Scientist: The target is a cupin domain-containing protein from Pseudomonadota: MVYQILDKSWRDRNLQWEPYSCDGRKQVEIFWLYDDRANGVGPCAALLRYTPGAFVPTHLHVGTELILVLEGELTNDSGCHSAGTLEICPAGSAHSLSSTQGCVFLVIWEQPVQLLSEPI

The starting nanobody, numbered sequentially along its chain, is: QVQLQESGGGLVQAGGSLRLSCAASGTSEILLYMGWYRQAPGKERELVAGITSEGTTLYADSVKSRFTISRDNAKNTVYLQMNSLKPEDTAVYYCAAILRGGAAKFYWGQGTQVTVSS

Computed backbone of the complex, before any changes:
């Protein structure tokens, strides 16, 4: 599968967004790129769309998470980051994310994240 | 299989202090997260404080500034210093951990009772 993810017109023509509220997310939509998880373990990747005011609460990275901002601005604990910003979140790190104006980013998860305020 | 052992609970007067410890054993895996959760009778288990292997700390609003979490990675041990205790802090305190190894799963200790008398 070949994706022209840096091309906004391509994204607008080819992506079908669906709601994504897992792990306490609010105002977040997803387009799955791949999902190789088995029994809740393993890697997956997606494009995420944060609509204005979107938020995910603090969560633990069980594996490395890679984030590349494609459009708009994404806020993490170190500030506000625009398109072209790459964040690497190693296993054992935690953060929350938000976007006041909205954004689109690529996410790659080596493992699912874990919400710490609501243990299972 | 990892085992978590809490200690340091007990009975204390309001305004007093206690220090909880939780030691992890039975694994060679990295402990990505260790934390303290509490459950009072008839209530849900709730986060008190947590600390990640990268050093990020989390606190419930109700304990912020009164409780301090710390971690000794060499001993795989987490500590909770509880100061200015209130009767509302009375609960069973559980140690929890998340391991590196692919499963996003909480492992739990047996719990230790903390009772704060007025």
């Amino acid at each position: 599968m070949v994706y022209q993810i840096l091309d906004k017109s391509w994204r607008d023509r080819n992506l079908q967004w669906e709601p994504y509220s897992c792990d306490g997310r609010k105002q977040v939509e997803i387009f799955w790129l791949y999902d190789d998880r088995a029994n809740g373990v393993g890697p997956c990747a997606a494009l995420l769309r944060y609509t204005p005011g979107a938020f995910v609460p603090t969560h633990l990275h069980v594996g490395t998470e890679l984030i590349l901002v494609l459009e708009g601005e994404l806020t993490n604990d170190s500030g506000c980051h625009s398109a072209g910003t790459l964040e690497i979140c190693p296993a054992g790190s935690a953060h929350s994310l938000s976007s006041t104006q909205g954004c689109v980013f690529l996410v790659i998860w080596e493992q699912p994240v874990q919400l710490l305020s609501e243990p299972i | 299989q990892v085992q978590l052992q809490e200690s340091g609970g007990g009975l204390v007067q309001a305004g007093g202090s206690l220090r909880l410890s939780c030691a992890a054993s039975g694994t060679s895996e990295i402990l990505l997260y260790m934390g303290w959760y509490r459950q009072a009778p008839g209530k849900e288990r709730e986060l008190v404080a947590g600390i990640t292997s990268e050093g990020t700390t989390l606190y419930a609003d109700s304990v912020k500034s009164r409780f301090t979490i710390s971690r000794d990675n060499a001993k795989n041990t987490v500590y909770l210093q509880m100061n200015s205790l209130k009767p509302e802090d009375t609960a069973v305190y559980y140690c929890a951990a998340i391991l590196r190894g692919g499963a996003a799963k909480f492992y739990w200790g047996q719990g230790t009772q903390v009772t704060v008398s007025s």

Colleague: All structures and binding outcomes here are computed predictions, not measurements.

Scientist: What do the binder mutations L58F, A103Y and F106L do?

Colleague: They are predicted to impair binding. F58 keeps leucine's contacts and Y103 finds no lasting partner, while L106 trades the target's Q114 and P119 for V62. The binder shifts, and its Y37 loses a hydrogen bond to the target's L116 backbone. Losing the ring at 106 may contribute, though it isn't tested alone.

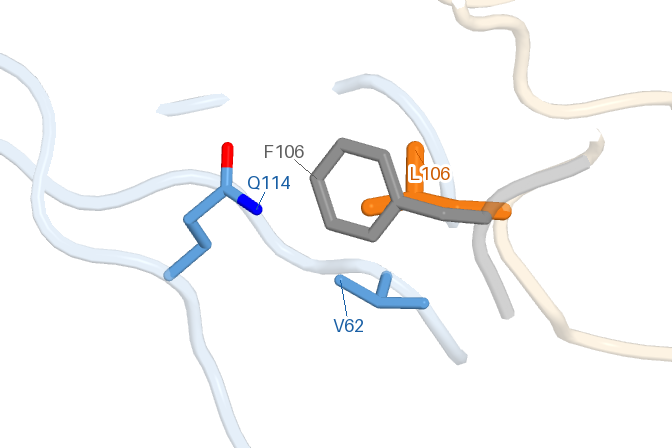
F106L near target V62 and Q114, with the old binder overlaid on the new pose, the old side chain gray, the new orange and target residues blue. Only one of the repeated predictions is pictured each time, with dashes for its possible hydrogen bonds; some don't hold up in repeat predictions, and the text doesn't count them.

Scientist: How about L32S with G102L?

Colleague: That mutant comes out far behind the starting design in the prediction. L32 in CDR1 nestles against the target's V62, A91 and G92, whereas serine keeps only G92 and the binder sits differently. Residue 102 only grazes the target either way, so lost hydrophobic packing at 32 seems the likelier cause.

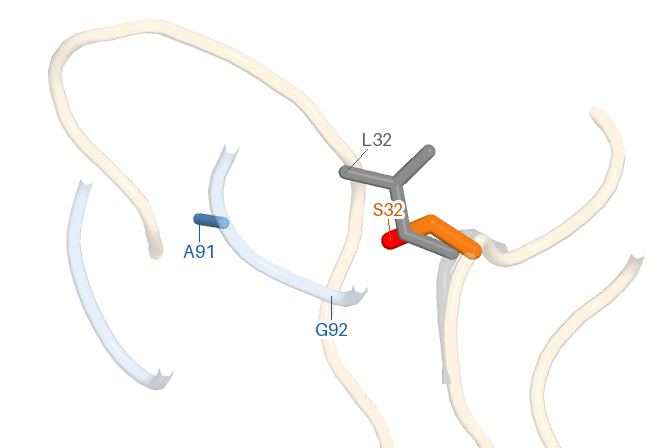
L32S beside target A91 and G92, with the old binder overlaid on the new pose.

Scientist: And L32S paired with A103R?

Colleague: It is expected to be a far weaker binder, and it cannot be placed reliably on the target. The binder's A103 only brushes the target's V41 and V62. Suspicion again falls on replacing L32, although arginine could add harm.

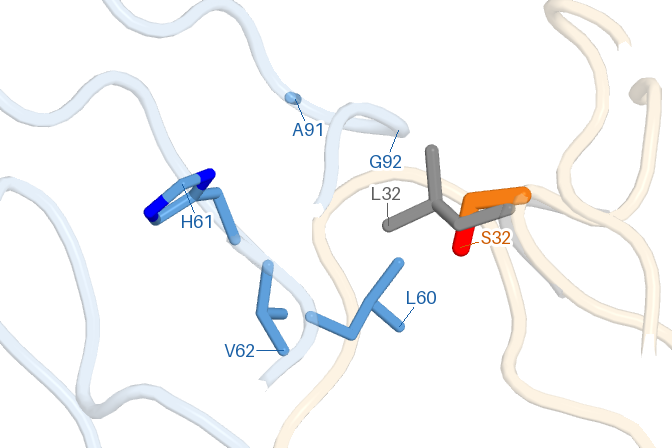
L32S overlaid on the earlier pose, near target L60, V62, A91 and G92.

Scientist: What happens with L32F and I98P?

Colleague: The predicted effect is strongly negative, with no dependable binding arrangement. Besides replacing L32, this removes the CDR3 isoleucine that rests on the target's L60 and Q114. Proline might also distort the loop's backbone.

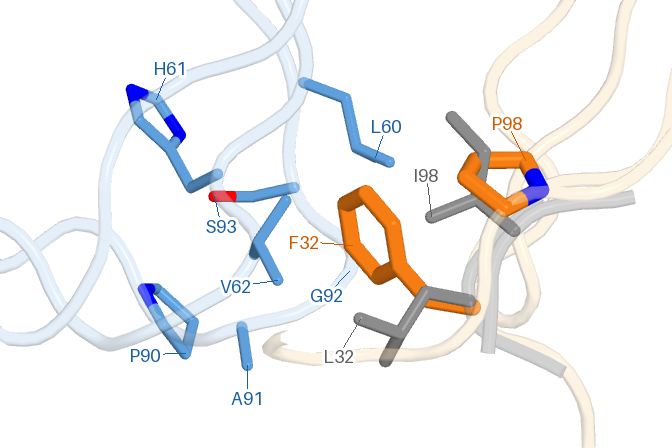
L32F and I98P overlaid on the earlier pose, near target L60, V62, A91 and G92.

Scientist: How do Y33E, T56N and L99V fare?

Colleague: They are predicted to weaken binding greatly, leaving the binder's placement uncertain. Originally, its Y33 covers the target's L60 and L116, its T56 meets target A94, and its L99 has no regular partner. A charged glutamate probably suits those target leucines poorly.

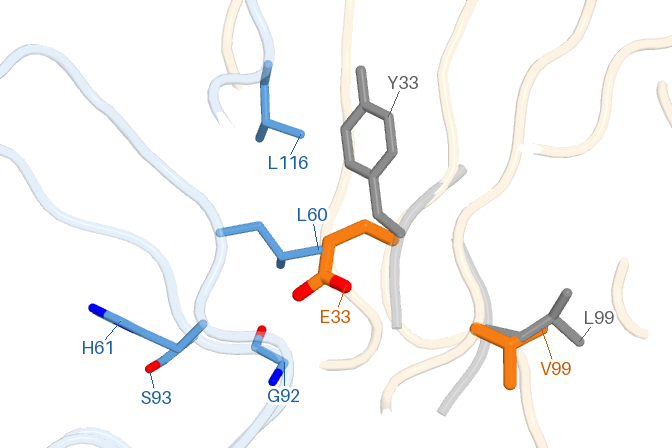
Y33E and L99V overlaid on the earlier pose, near target L60, G92 and L116.

Scientist: What about E54L and F106W?

Colleague: This pair is predicted to improve binding, and both mutations are carried forward. Tryptophan keeps phenylalanine's contacts with the target's Q114 and P119 and extends to L116 and I120. L54 still lies against target G92 and S93, although the backbone hydrogen bond from 54 to G92 disappears, as does binder L32's packing there. The broader ring plausibly helps by covering more nonpolar surface, but either mutation could be responsible.

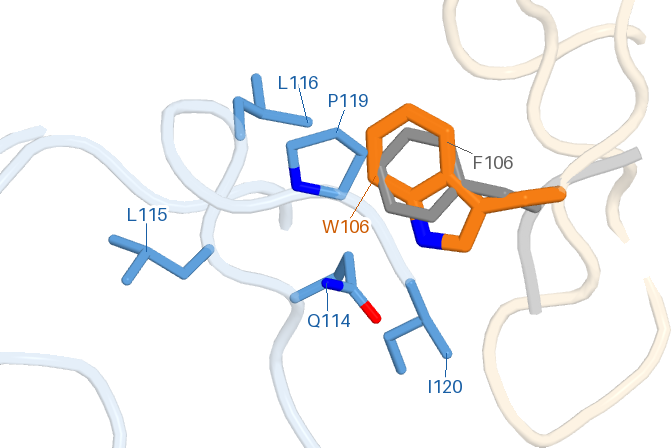
F106W among target Q114, L116, P119 and I120.

Scientist: On that background, what does L32G do?

Colleague: It is predicted to impair binding severely. Leucine leans on the target's V62, while glycine merely skims G92, and the binder adopts another orientation. This single mutation shows that L32 matters, presumably by filling space or steadying its loop.

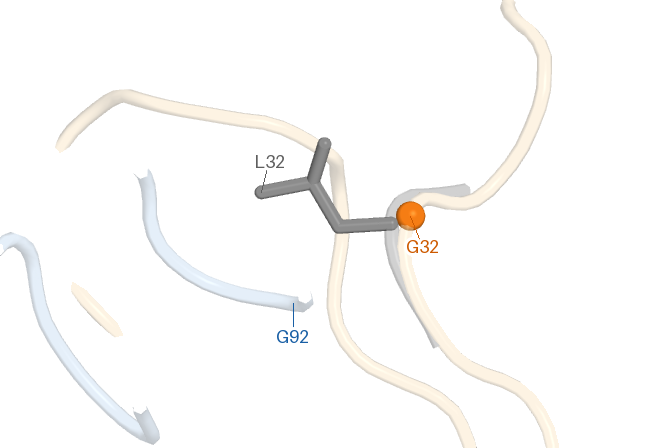
L32G near target G92, with the old binder overlaid on the new pose.

Scientist: And A103S?

Colleague: Predicted binding is essentially unchanged, so alanine stays. Alanine brushes the target's G40, V41 and Q111, and serine is just as loosely associated with V41 and V62. This position seems peripheral.

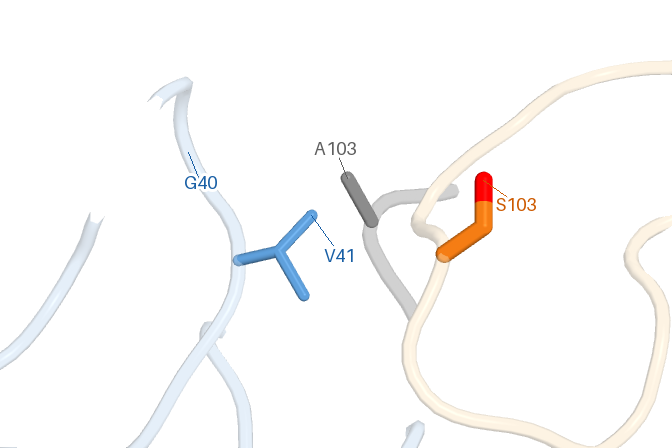
A103S near target G40 and V41.

Scientist: What about A103M?

Colleague: It comes out about level in the prediction and isn't kept. Methionine does settle against the target's V41, but an added contact at the rim evidently need not bring a benefit.

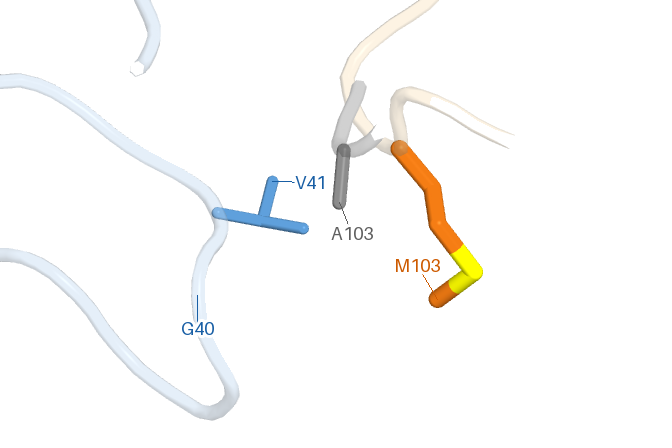
A103M near target G40 and V41.

Scientist: Suppose we combine S53I, L58A and W106Q?

Colleague: That is expected to be a weaker binder than the best design so far. A58 loses the target's T58 and scarcely reaches L116. Q106 retains target I120 but gives up Q114, L116 and P119, while residue 53 grazes target G92 either way. Binder L32 regains G92, apparently too little to offset the lost packing.

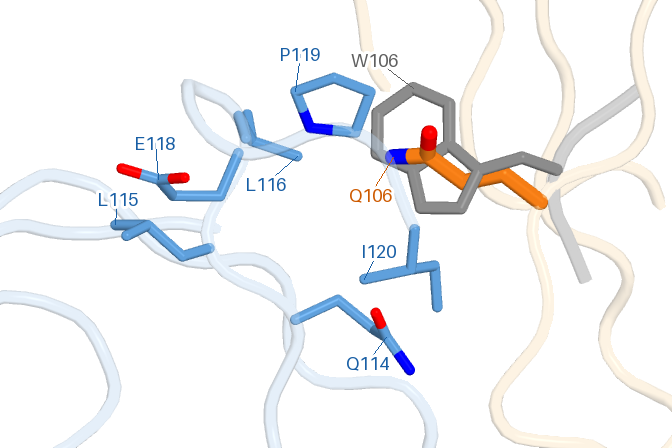
W106Q among target Q114, L116, P119 and I120.

Scientist: What does T52A do alone?

Colleague: It is predicted to strengthen binding and joins the best design so far. Threonine touches the target's L60 and hydrogen-bonds to its G92 backbone, while alanine hardly reaches either. However, the binder's S53 and L54 now form backbone hydrogen bonds with G92, and its L32 packs there again. The smaller side chain probably lets CDR2 settle closer.

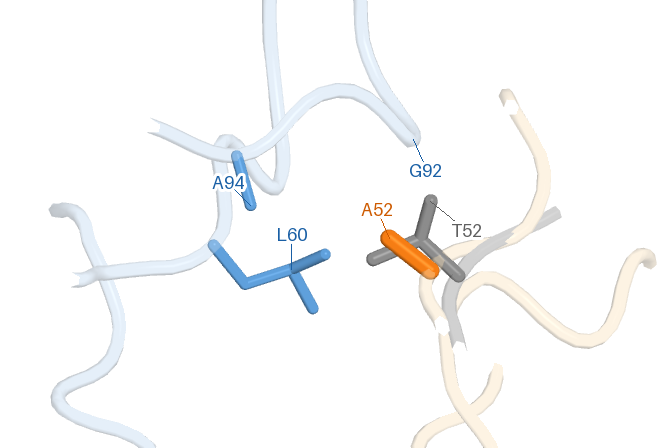
T52A beside target L60, G92 and A94.

Scientist: How about L32F with A103N?

Colleague: The mutant falls far behind in the prediction. Of the target's V62, A91 and G92, F32 holds only A91, and N103 has no steady partner. The binder shifts, separating its L54 from target S93 and its I98 from target L60, and breaking its T56 hydrogen bond to target A94. Phenylalanine is hydrophobic but may be the wrong shape here.

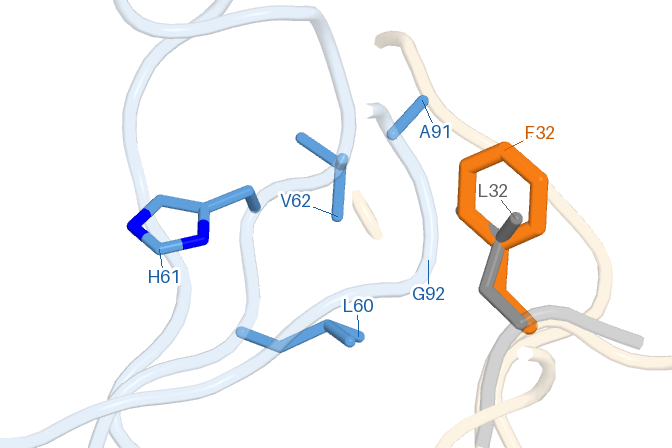
L32F near target L60, V62, A91 and G92.

Scientist: And Y33N by itself?

Colleague: Binding is predicted to weaken sharply, and no reliable placement emerges. Asparagine is short and polar, so it probably cannot replace the aromatic ring lying across the target's L60 and L116.

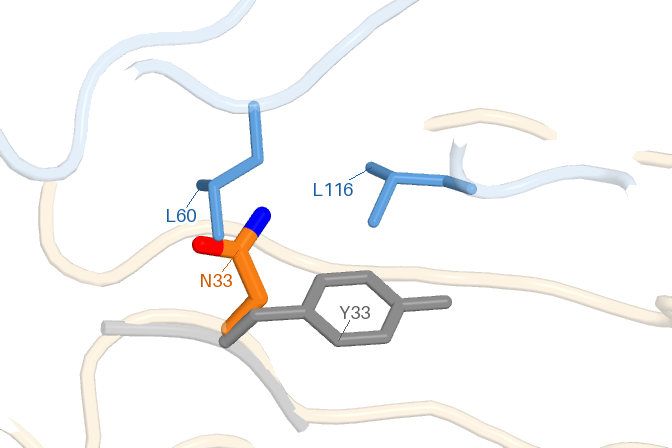
Y33N overlaid on the earlier pose, beside target L60 and L116.

Scientist: What comes of L54S and T56N?

Colleague: Their predicted effect is strongly negative. The binder's L54 lies along target P90, G92 and S93, and its T56 against target A94, each hydrogen-bonding to the target's backbone. Neither replacement holds a lasting contact, the binder shifts, and its W106 loses target I120. CDR2 seems to lose its footing, though the mutations' effects can't be separated.

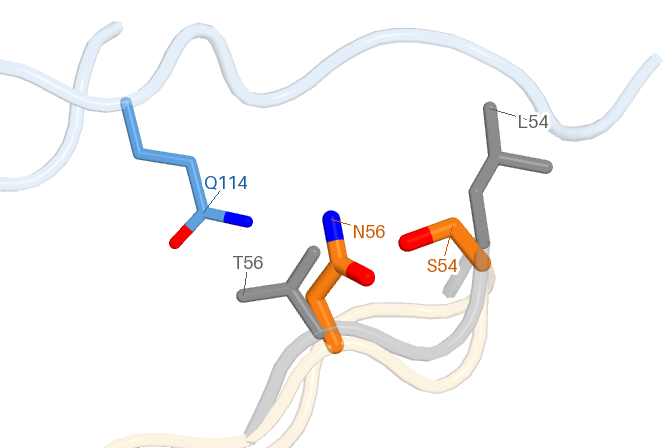
L54S and T56N with target Q114, the old binder overlaid on the new pose.

Scientist: What about Y33W, A52H and I98W?

Colleague: This is expected to be a much weaker binder, with no trustworthy placement. All the original side chains lie on or near the target's L60, so enlarging them together may overcrowd that area.

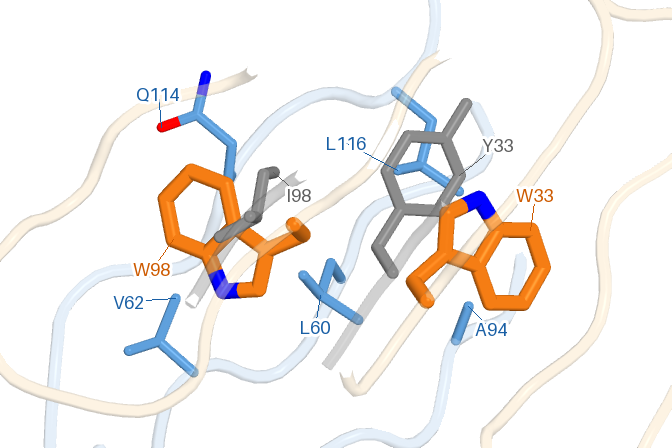
I98W and Y33W near target L60, V62, Q114 and L116.

Scientist: And I30S, S53I and R100N?

Colleague: The mutant comes out ahead in the prediction, and all three mutations are kept. I53 packs against the target's G92 in place of serine's backbone hydrogen bond. Binder positions 30 and 100 have no sustained contact before or after. The contacts don't clearly explain the gain, and S53I is never tested alone.

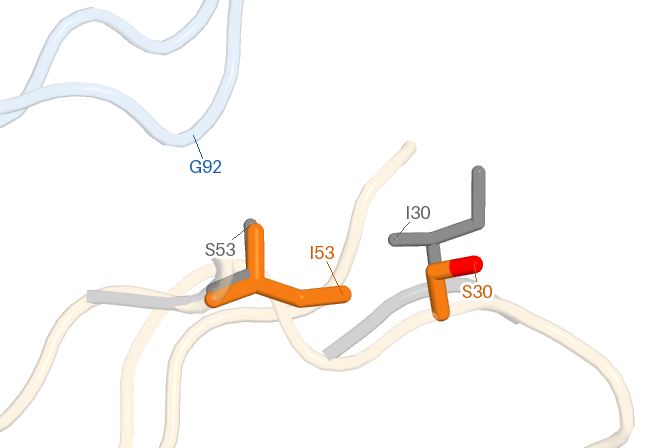
S53I and I30S with target G92.

Scientist: Which design is best overall?

Colleague: The one carrying I30S, T52A, S53I, E54L, R100N and F106W. It has a confidently modeled interface and is expected to be a far stronger binder than the start: QVQLQESGGGLVQAGGSLRLSCAASGTSESLLYMGWYRQAPGKERELVAGIAILGTTLYADSVKSRFTISRDNAKNTVYLQMNSLKPEDTAVYYCAAILNGGAAKWYWGQGTQVTVSS

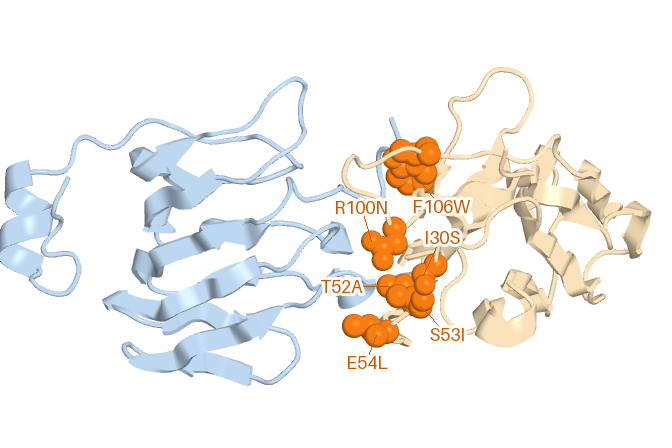
The final complex, with the target pale blue, the binder pale orange and side chains that differ from the start as orange spheres.

Scientist: So what does this target want from a binder?

Colleague: The predictions favor well-fitted nonpolar side chains supported by hydrogen bonds to the target's backbone. Single mutations give the clearest evidence: leucine at binder position 32 against target V62 and G92, tyrosine at 33 over target L60 and L116, and a small alanine at 52, which seems to let CDR2 approach target G92.

Combined mutations suggest a broad aromatic ring at 106, where tryptophan spans the target's Q114, L116, P119 and I120 and, in the final design, hydrogen-bonds to Q114. They also support keeping the binder's aliphatic L54, L58 and I98, and its T56 for the hydrogen bond to target A94. The binder's framework residues Y37, L47 and W108 meet the target's L116 to P119 stretch but are untested, while serine or methionine at 103 makes little difference.

The predictions disfavor shrinking binder residue 32 or placing a small polar residue at 33. Less certainly, they argue against a ring at 32, a charge at 33, polar swaps at 54 and 56, losing the ring at 106, and adding bulk all around the target's L60.